Client: I have a 90-residue minibinder aimed at a LuxR family transcriptional regulator from Methylobacteriaceae.

The target sequence, possibly just one domain, is MHTQEPWLKTLERMSCGGLVIDTQGGVVAINDTAERILGREVTPDAQACRDGWQRDALKRLLARAGTRLRIDHEAWITVQHDDGAPLILHAIPLASPATPTPAADAHTMLVMVDLRERPRPAATALQRLFDLTPAEARLALAIGGGLTLQEVSDETGLSNATLRSQLSSTFHKTGTRRQPELVALLARIAILP

The starting binder is GDRLRVILRDKLFDEVEELAEDLLREFREQGFPPFFEEAEAALREFRRAIRRALRSSGSFRAFFAARIAFISFLRALISLYRDYAARRSR

Backbone model:
Amino acid sequence: MHTQEPWLKTLERMSCGGLVIDTQGGVVAINDTAERILGREVTPDAQACRDGWQRDALKRLLARAGTRLRIDHEAWITVQHDDGAPLILHAIPLASPATPTPAADAHTMLVMVDLRERPRPAATALQRLFDLTPAEARLALAIGGGLTLQEVSDETGLSNATLRSQLSSTFHKTGTRRQPELVALLARIAILP
Amino acid sequence: GDRLRVILRDKLFDEVEELAEDLLREFREQGFPPFFEEAEAALREFRRAIRRALRSSGSFRAFFAARIAFISFLRALISLYRDYAARRSR
């Protein structure tokens, strides 16, 4: 129904973060890559304990860049990570009057290009190629991105036993036997023509 | 590679391209705003860059270039969409 959701999915496929903020700075939509990028600005405890941690993380990120996000202005912002790697933010104001999008839900799309984010296959590609469930594909991508099962458990609320079962199923469906083999397969799929 | 290439060109990219084609068709019928040529060029570069990324060995340069081209296309498309919305509000 809303046009911003296809944009966020397309950005995810390009390994770009995407989020939509309302006029009050609230995060009303976010893709997985943006969630990972913002998650680095807060502790895992803050992520687990608070709704709205994404707004706080964004505020911290923008504060490090010494700037503010202007809802009505296109902007190009460069932020340095703690290790010096650049994170590029591009703010794109959205026209609200002609699209039946609730005004409180969509005012600015923020595109994030983090040069530390590695190319990864889309979750939908893994589901189609290996017949993974959506949960299995998300787990595979999280592991391929370097998360531990405990970190995934903390983010999803799923038990370690559930995640180990999903990972075992993922190994079976991908023809891999261990986590390093799965990680290598995902990297190869992401970069092959 | 053919199987992976088909999956990576899934319906999501088709939906984005269809939206762009609908907007370009509308502007052809009603007159082109200042961003039309920029949007057409950006769409061609995005398509070219995504094809290069799908055919390359996943080189850092090819995938980075595709991300830059997509951002340029997204900016141009949003500019067209805002201009379209302004025309309909009058």

How does it sit?

Consultant: Every structure and change in binding here is a computed prediction, with no measurement behind it. The binder leans mainly on its third helix. F70, L74 and L77 cover a helical patch of the target formed by W7, T10, L11 and M14, while I71 and I78 rest on the target's strands and R75 pairs with its E74. The first two binder helices add a few contacts. This design is our initial baseline.

Client: What about L to A at position 19, R to Y at 75 and L to V at 77?

Consultant: Both leucines touch target W7, and R75 lies against H90 while forming that salt bridge. The set is predicted to be deleterious, with no reliable pose. Reduced cover for the tryptophan or the missing charge could be responsible.

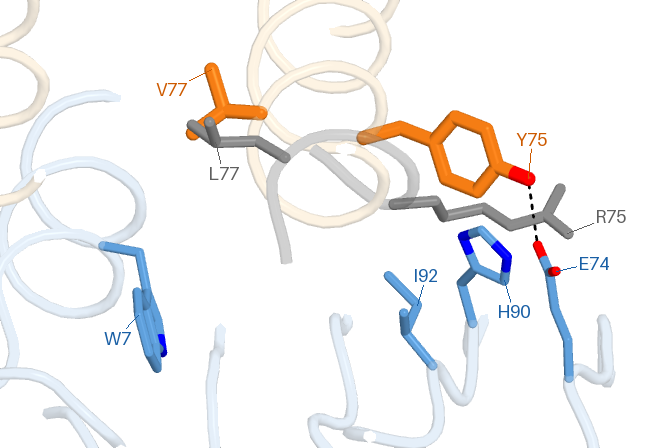
R to Y at 75 and L to V at 77 near target W7, E74 and H90, with old side chains gray, new ones orange and target residues blue. Only one of the repeated predictions is pictured each time, with dashes for its possible hydrogen bonds; a bond that most other predictions lack is treated as absent in the text.

Client: And L to V at position 19 with L to M at 74?

Consultant: L19 meets target W7, and L74 nestles among W7, L11 and M109. The prediction for this pair is deleterious. Its placement is uncertain, so I can only suggest that keeping both residues hydrophobic is insufficient.

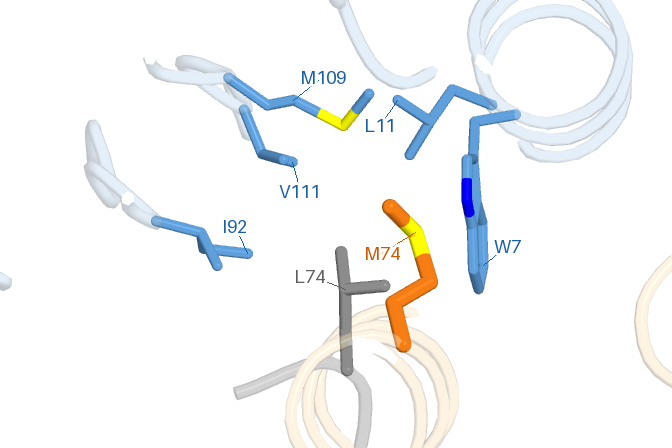
L to M at 74 beside target W7, L11 and M109.

Client: Suppose that same L74 goes to F, alone.

Consultant: That is predicted to be neutral, so the baseline stays. The ring keeps the leucine's partners and adds target V111. The binder shifts, and its F27 gains contact with W7 as L77 loses it, so gains and losses may cancel.

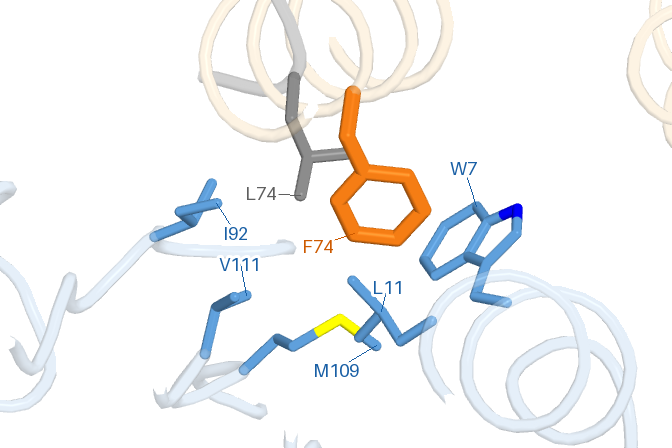
L to F at 74 among target W7, L11, M109 and V111.

Client: How does R to N at position 67 fare?

Consultant: R67, on the third helix, lies against target M14 and C16. The mutation is predicted to be deleterious and leaves no dependable pose. Asparagine may be too short to replace the arginine there.

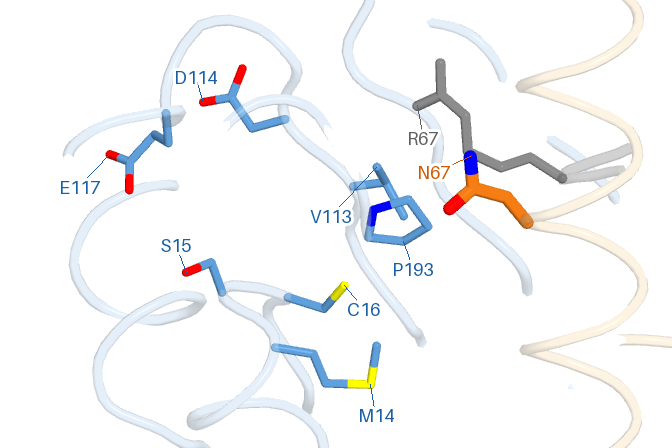
R to N at 67 near target M14, S15 and C16.

Client: What if L at position 74 becomes R?

Consultant: The leucine's neighbors are target W7, L11 and M109. Arginine is predicted to be deleterious here, and the binder has no clear placement. Burying a charge among nonpolar side chains is a likely cost.

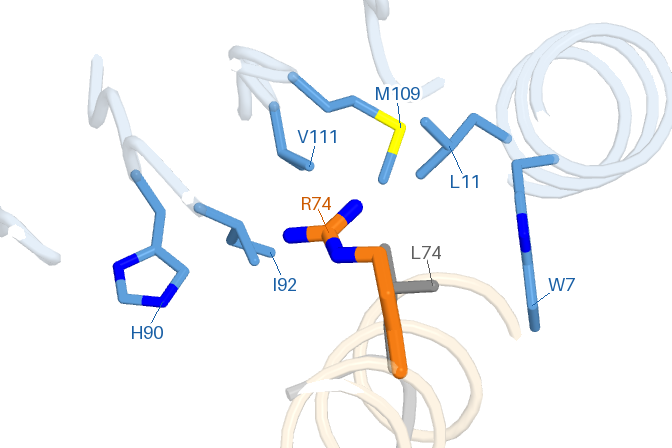
L to R at 74, overlaid on the baseline pose near target W7, L11 and M109.

Client: Consider L to M at position 4 and I to A at 71.

Consultant: L4, on the first helix, only grazes target I189 and L192, whereas I71 sits on V111. Together they are predicted to be deleterious, without a trustworthy pose. Alanine could leave a gap over the strand, though its effect is not isolated.

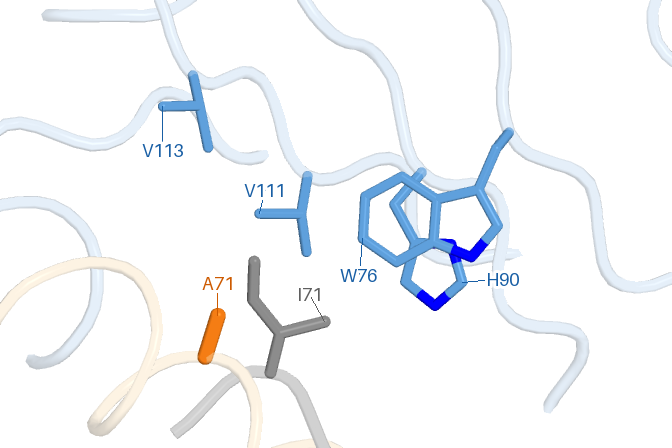
I to A at 71 facing target W76, H90 and V111.

Client: What does S to W at position 89 do?

Consultant: S89 ends the third helix and has no lasting target contact. The predicted effect is neutral, so we keep serine. Tryptophan finds no steady partner either. The pose moves, bringing binder L19 onto target R13 and M14 and binder L23 onto W7, with no net benefit.

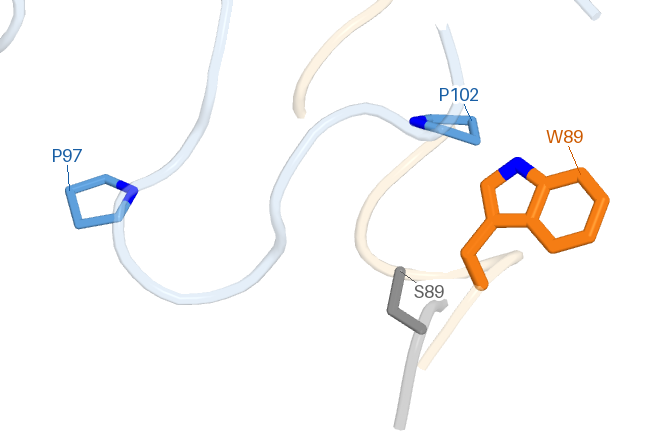
S to W at 89 with target P97 and P102.

Client: And F to Y at position 70?

Consultant: F70 covers target T10, L11 and M14. Adding the hydroxyl is predicted to be deleterious, and no convincing pose emerges. This largely nonpolar patch may offer it neither room nor a hydrogen-bond partner.

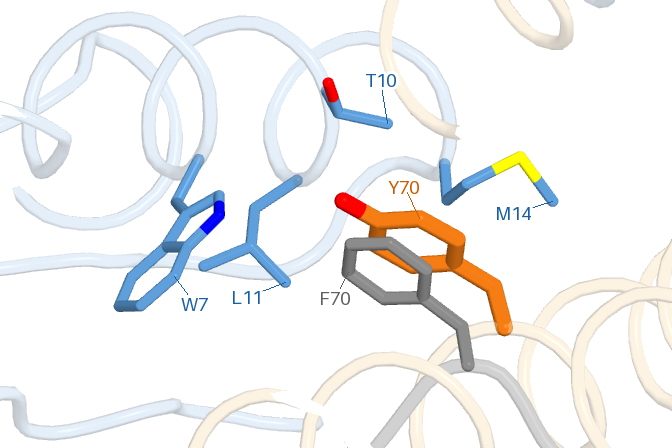
F to Y at 70 against target T10, L11 and M14.

Client: Take G to P at position 1, S to V at 56 and R to Y at 75.

Consultant: G1 and S56 are loop residues without stable target contacts; R75 touches target E74 and H90. This candidate is predicted to be deleterious, its pose unresolved. Tyrosine at 75 recurs in a losing set, which makes it suspect, but the loop mutations could also disturb the backbone.

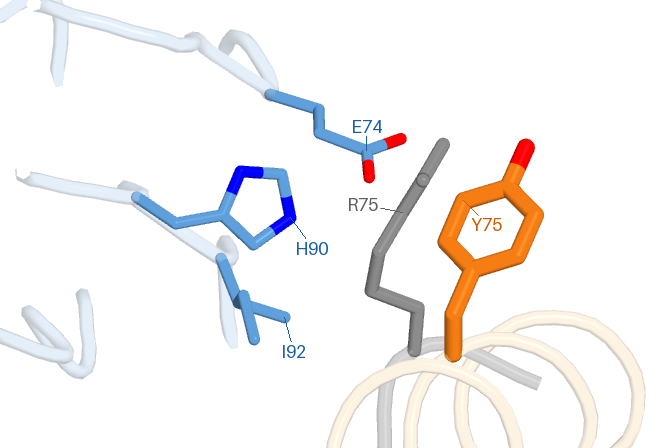
R to Y at 75, overlaid on the baseline pose near target E74, H90 and I92.

Client: What about S to L at position 59 with L to F at 74?

Consultant: S59, early in the third helix, has no regular partner, while L74 meets target W7, L11 and M109. The pair is predicted to be beneficial and becomes the baseline. L59 reaches target R188 and I191, and F74 adds I92 and V111. The binder shifts, placing its K11 on L192 and its L12 on I191. Since F74 alone is neutral, L59 seems to make the difference, perhaps by engaging the target's C-terminal end.

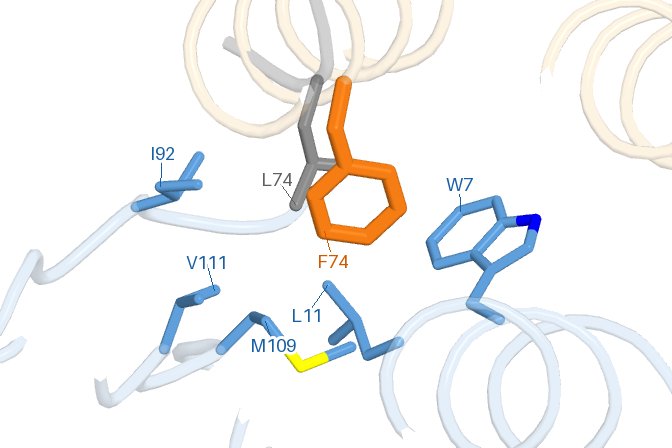
L to F at 74 among target W7, L11, I92, M109 and V111.

Client: From there, F to P at position 27, R to F at 67 and I to M at 71?

Consultant: F27 touches target W7. R67 lies on M14 and C16 and hydrogen-bonds to the S15 backbone, and I71 contacts C16, W76, H90 and V111. These are predicted to be strongly deleterious, with no credible pose. Proline may break the first helix, and phenylalanine cannot supply arginine's hydrogen bond.

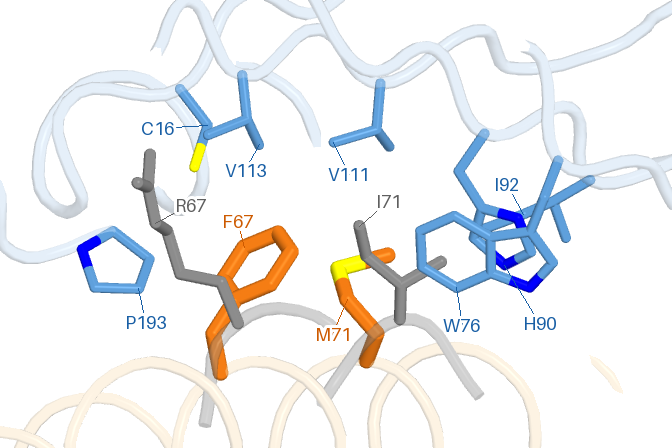
R to F at 67 and I to M at 71 near target C16, W76 and H90.

Client: How about Q to R at position 30, A to F at 66 and F to Y at 70?

Consultant: Q30 meets target T3, A66 brushes M14, and F70 rests on T10 and M14. A large deleterious effect is predicted, and the placement is unreliable. Tyrosine at 70 is already unfavorable alone, and a ring at 66 might add crowding.

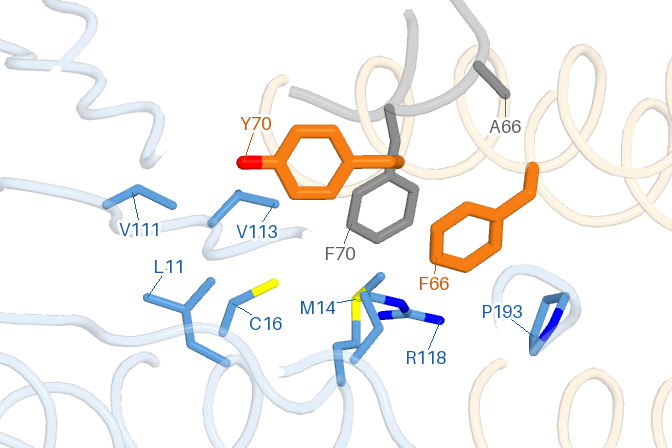
F to Y at 70 and A to F at 66 near target L11, M14 and C16.

Client: And F to N at position 64, R to S at 75 and I to V at 78?

Consultant: F64 touches target V113 and L115, R75 contacts I92 and pairs with E74, and I78 meets W7, I92 and L94. The trio is predicted to be beneficial, so all three enter the baseline. N64 hydrogen-bonds to the backbone of target L115, S75 to E74 and H90, and V78 retains W7 and I92. Binder R67 also gains a bond to the D114 backbone. Short, well-placed polar groups may outweigh the lost salt bridge, though no mutation earns individual credit.

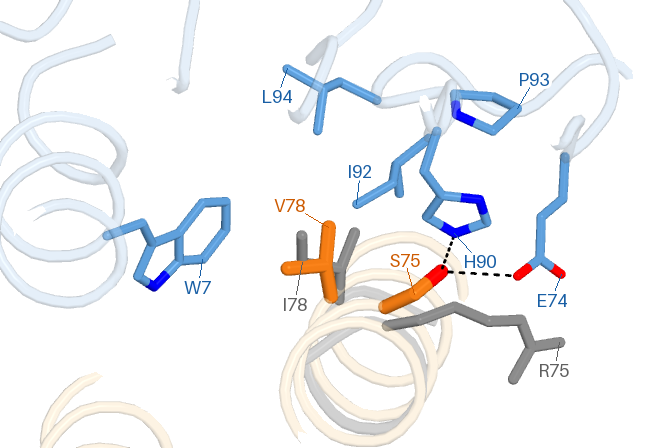
R to S at 75 and I to V at 78 near target W7, E74, H90 and I92.

Client: What happens with F to R at position 63?

Consultant: F63 rests against P119 in a target loop. Arginine is predicted to be beneficial, and it is carried forward. It keeps P119, forms a salt bridge with E117, and hydrogen-bonds to S15 and the I191 backbone. Its long stem probably preserves packing while its charged tip satisfies polar groups that a phenyl ring cannot.

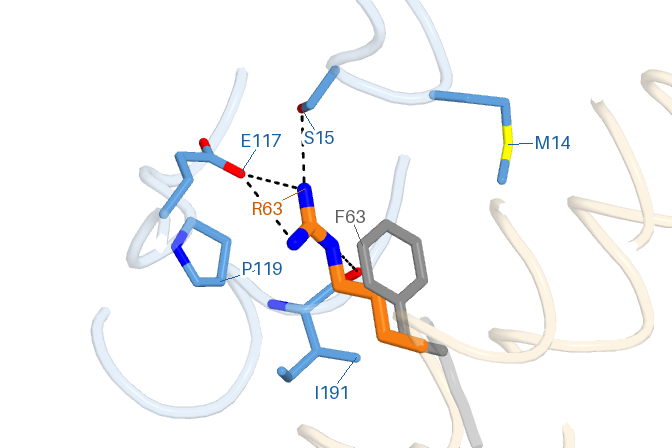
F to R at 63 among target S15, E117, P119 and I191.

Client: And L to Q at position 59 with R to N at 90?

Consultant: L59 now only skims target I191, and terminal R90 has no consistent contact. The predicted outcome is deleterious. Q59 lies on target R188 and I191 and N90 grazes A98, while binder L8 loses L192 and binder E15 loses P193. Those losses may matter, but the contacts give no clear explanation.

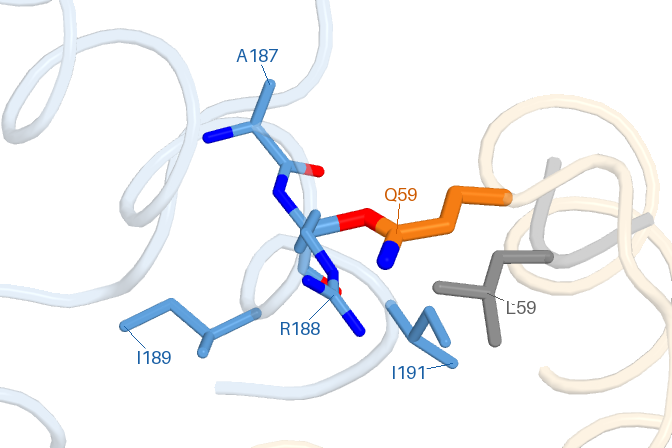
L to Q at 59 beside target R188 and I191.

Client: What about G to S at position 1 and E to Y at 15?

Consultant: G1's backbone hydrogen-bonds to target R188; E15, on the first helix, pairs with R128 and touches P193. This candidate is predicted to be neutral, leaving the baseline unchanged. S1 hardly reaches R188, while Y15 lies on R13, M14 and P193 and bonds to the R13 backbone. The ring's contacts may simply offset the lost polar ones.

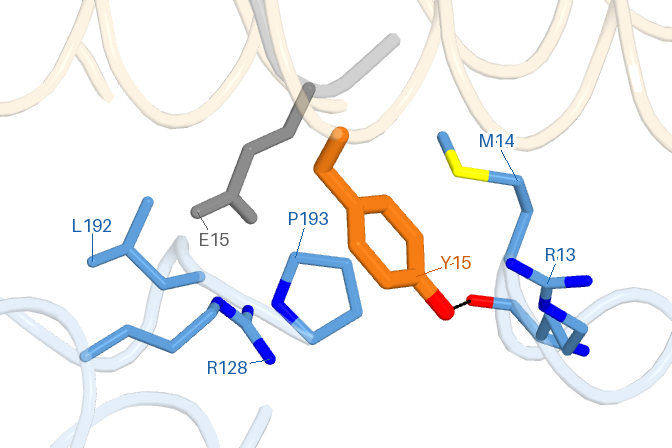
E to Y at 15 near target R13, M14, R128 and P193.

Client: And L to I at position 19, R to T at 67 and I to L at 71?

Consultant: L19 sits on target R13 and M14. R67 bonds to the backbones of M14, S15 and D114 and pairs with E117, while I71 contacts C16, W76, H90 and V111. The combination is predicted to be deleterious. I19 keeps its partners, but T67 merely brushes M14 and C16, L71 retains only W76 and V111, and the pose shifts. Losing the arginine's network is a plausible cause, consistent with asparagine at 67.

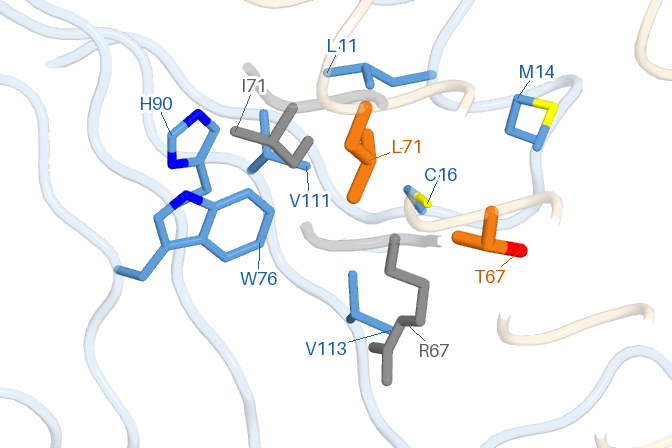
I to L at 71 and R to T at 67 near target M14, C16, W76 and V111.

Client: Which design comes out best?

Consultant: The one carrying L59, R63, N64, F74, S75 and V78. It has a confidently modelled interface and is predicted to bind far better than the start.

Its sequence is GDRLRVILRDKLFDEVEELAEDLLREFREQGFPPFFEEAEAALREFRRAIRRALRSSGLFRARNAARIAFISFFSALVSLYRDYAARRSR

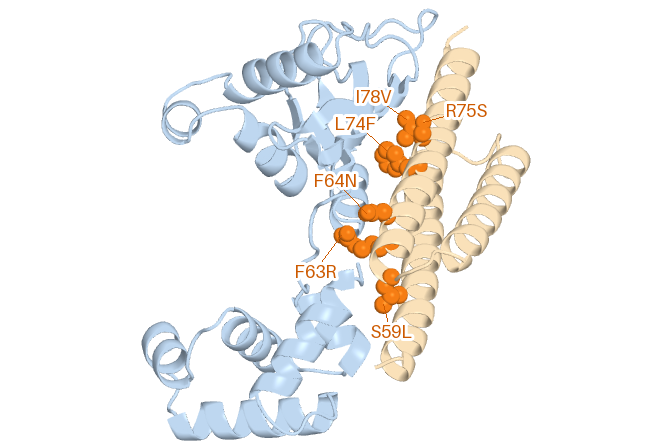
The whole final complex, with the target pale blue, the binder pale orange and side chains that differ from the start as orange spheres.

Client: So what does this target want from a binder?

Consultant: The predictions favor a hydrophobic core on the binder's third helix: phenylalanine at 70 over target T10 and M14, isoleucine at 71 on the strands, and leucine or phenylalanine at 74 against W7, L11 and M109. Around it, they favor arginines at 63 and 67 to reach target E117 and nearby backbone groups. Asparagine at 64, serine at 75 and valine at 78 are supported as a set. Leucine at 59 appears helpful, while binder L4, L8, K11 and L12 cover the target's C-terminal end, and position 15 seems to accept glutamate or tyrosine.

The predictions argue against a charge at 74, a hydroxyl on the ring at 70 and shortening the arginine at 67. Tyrosine at 75 and replacements at 19 or 71 also warrant caution, though that evidence comes only from combined mutations.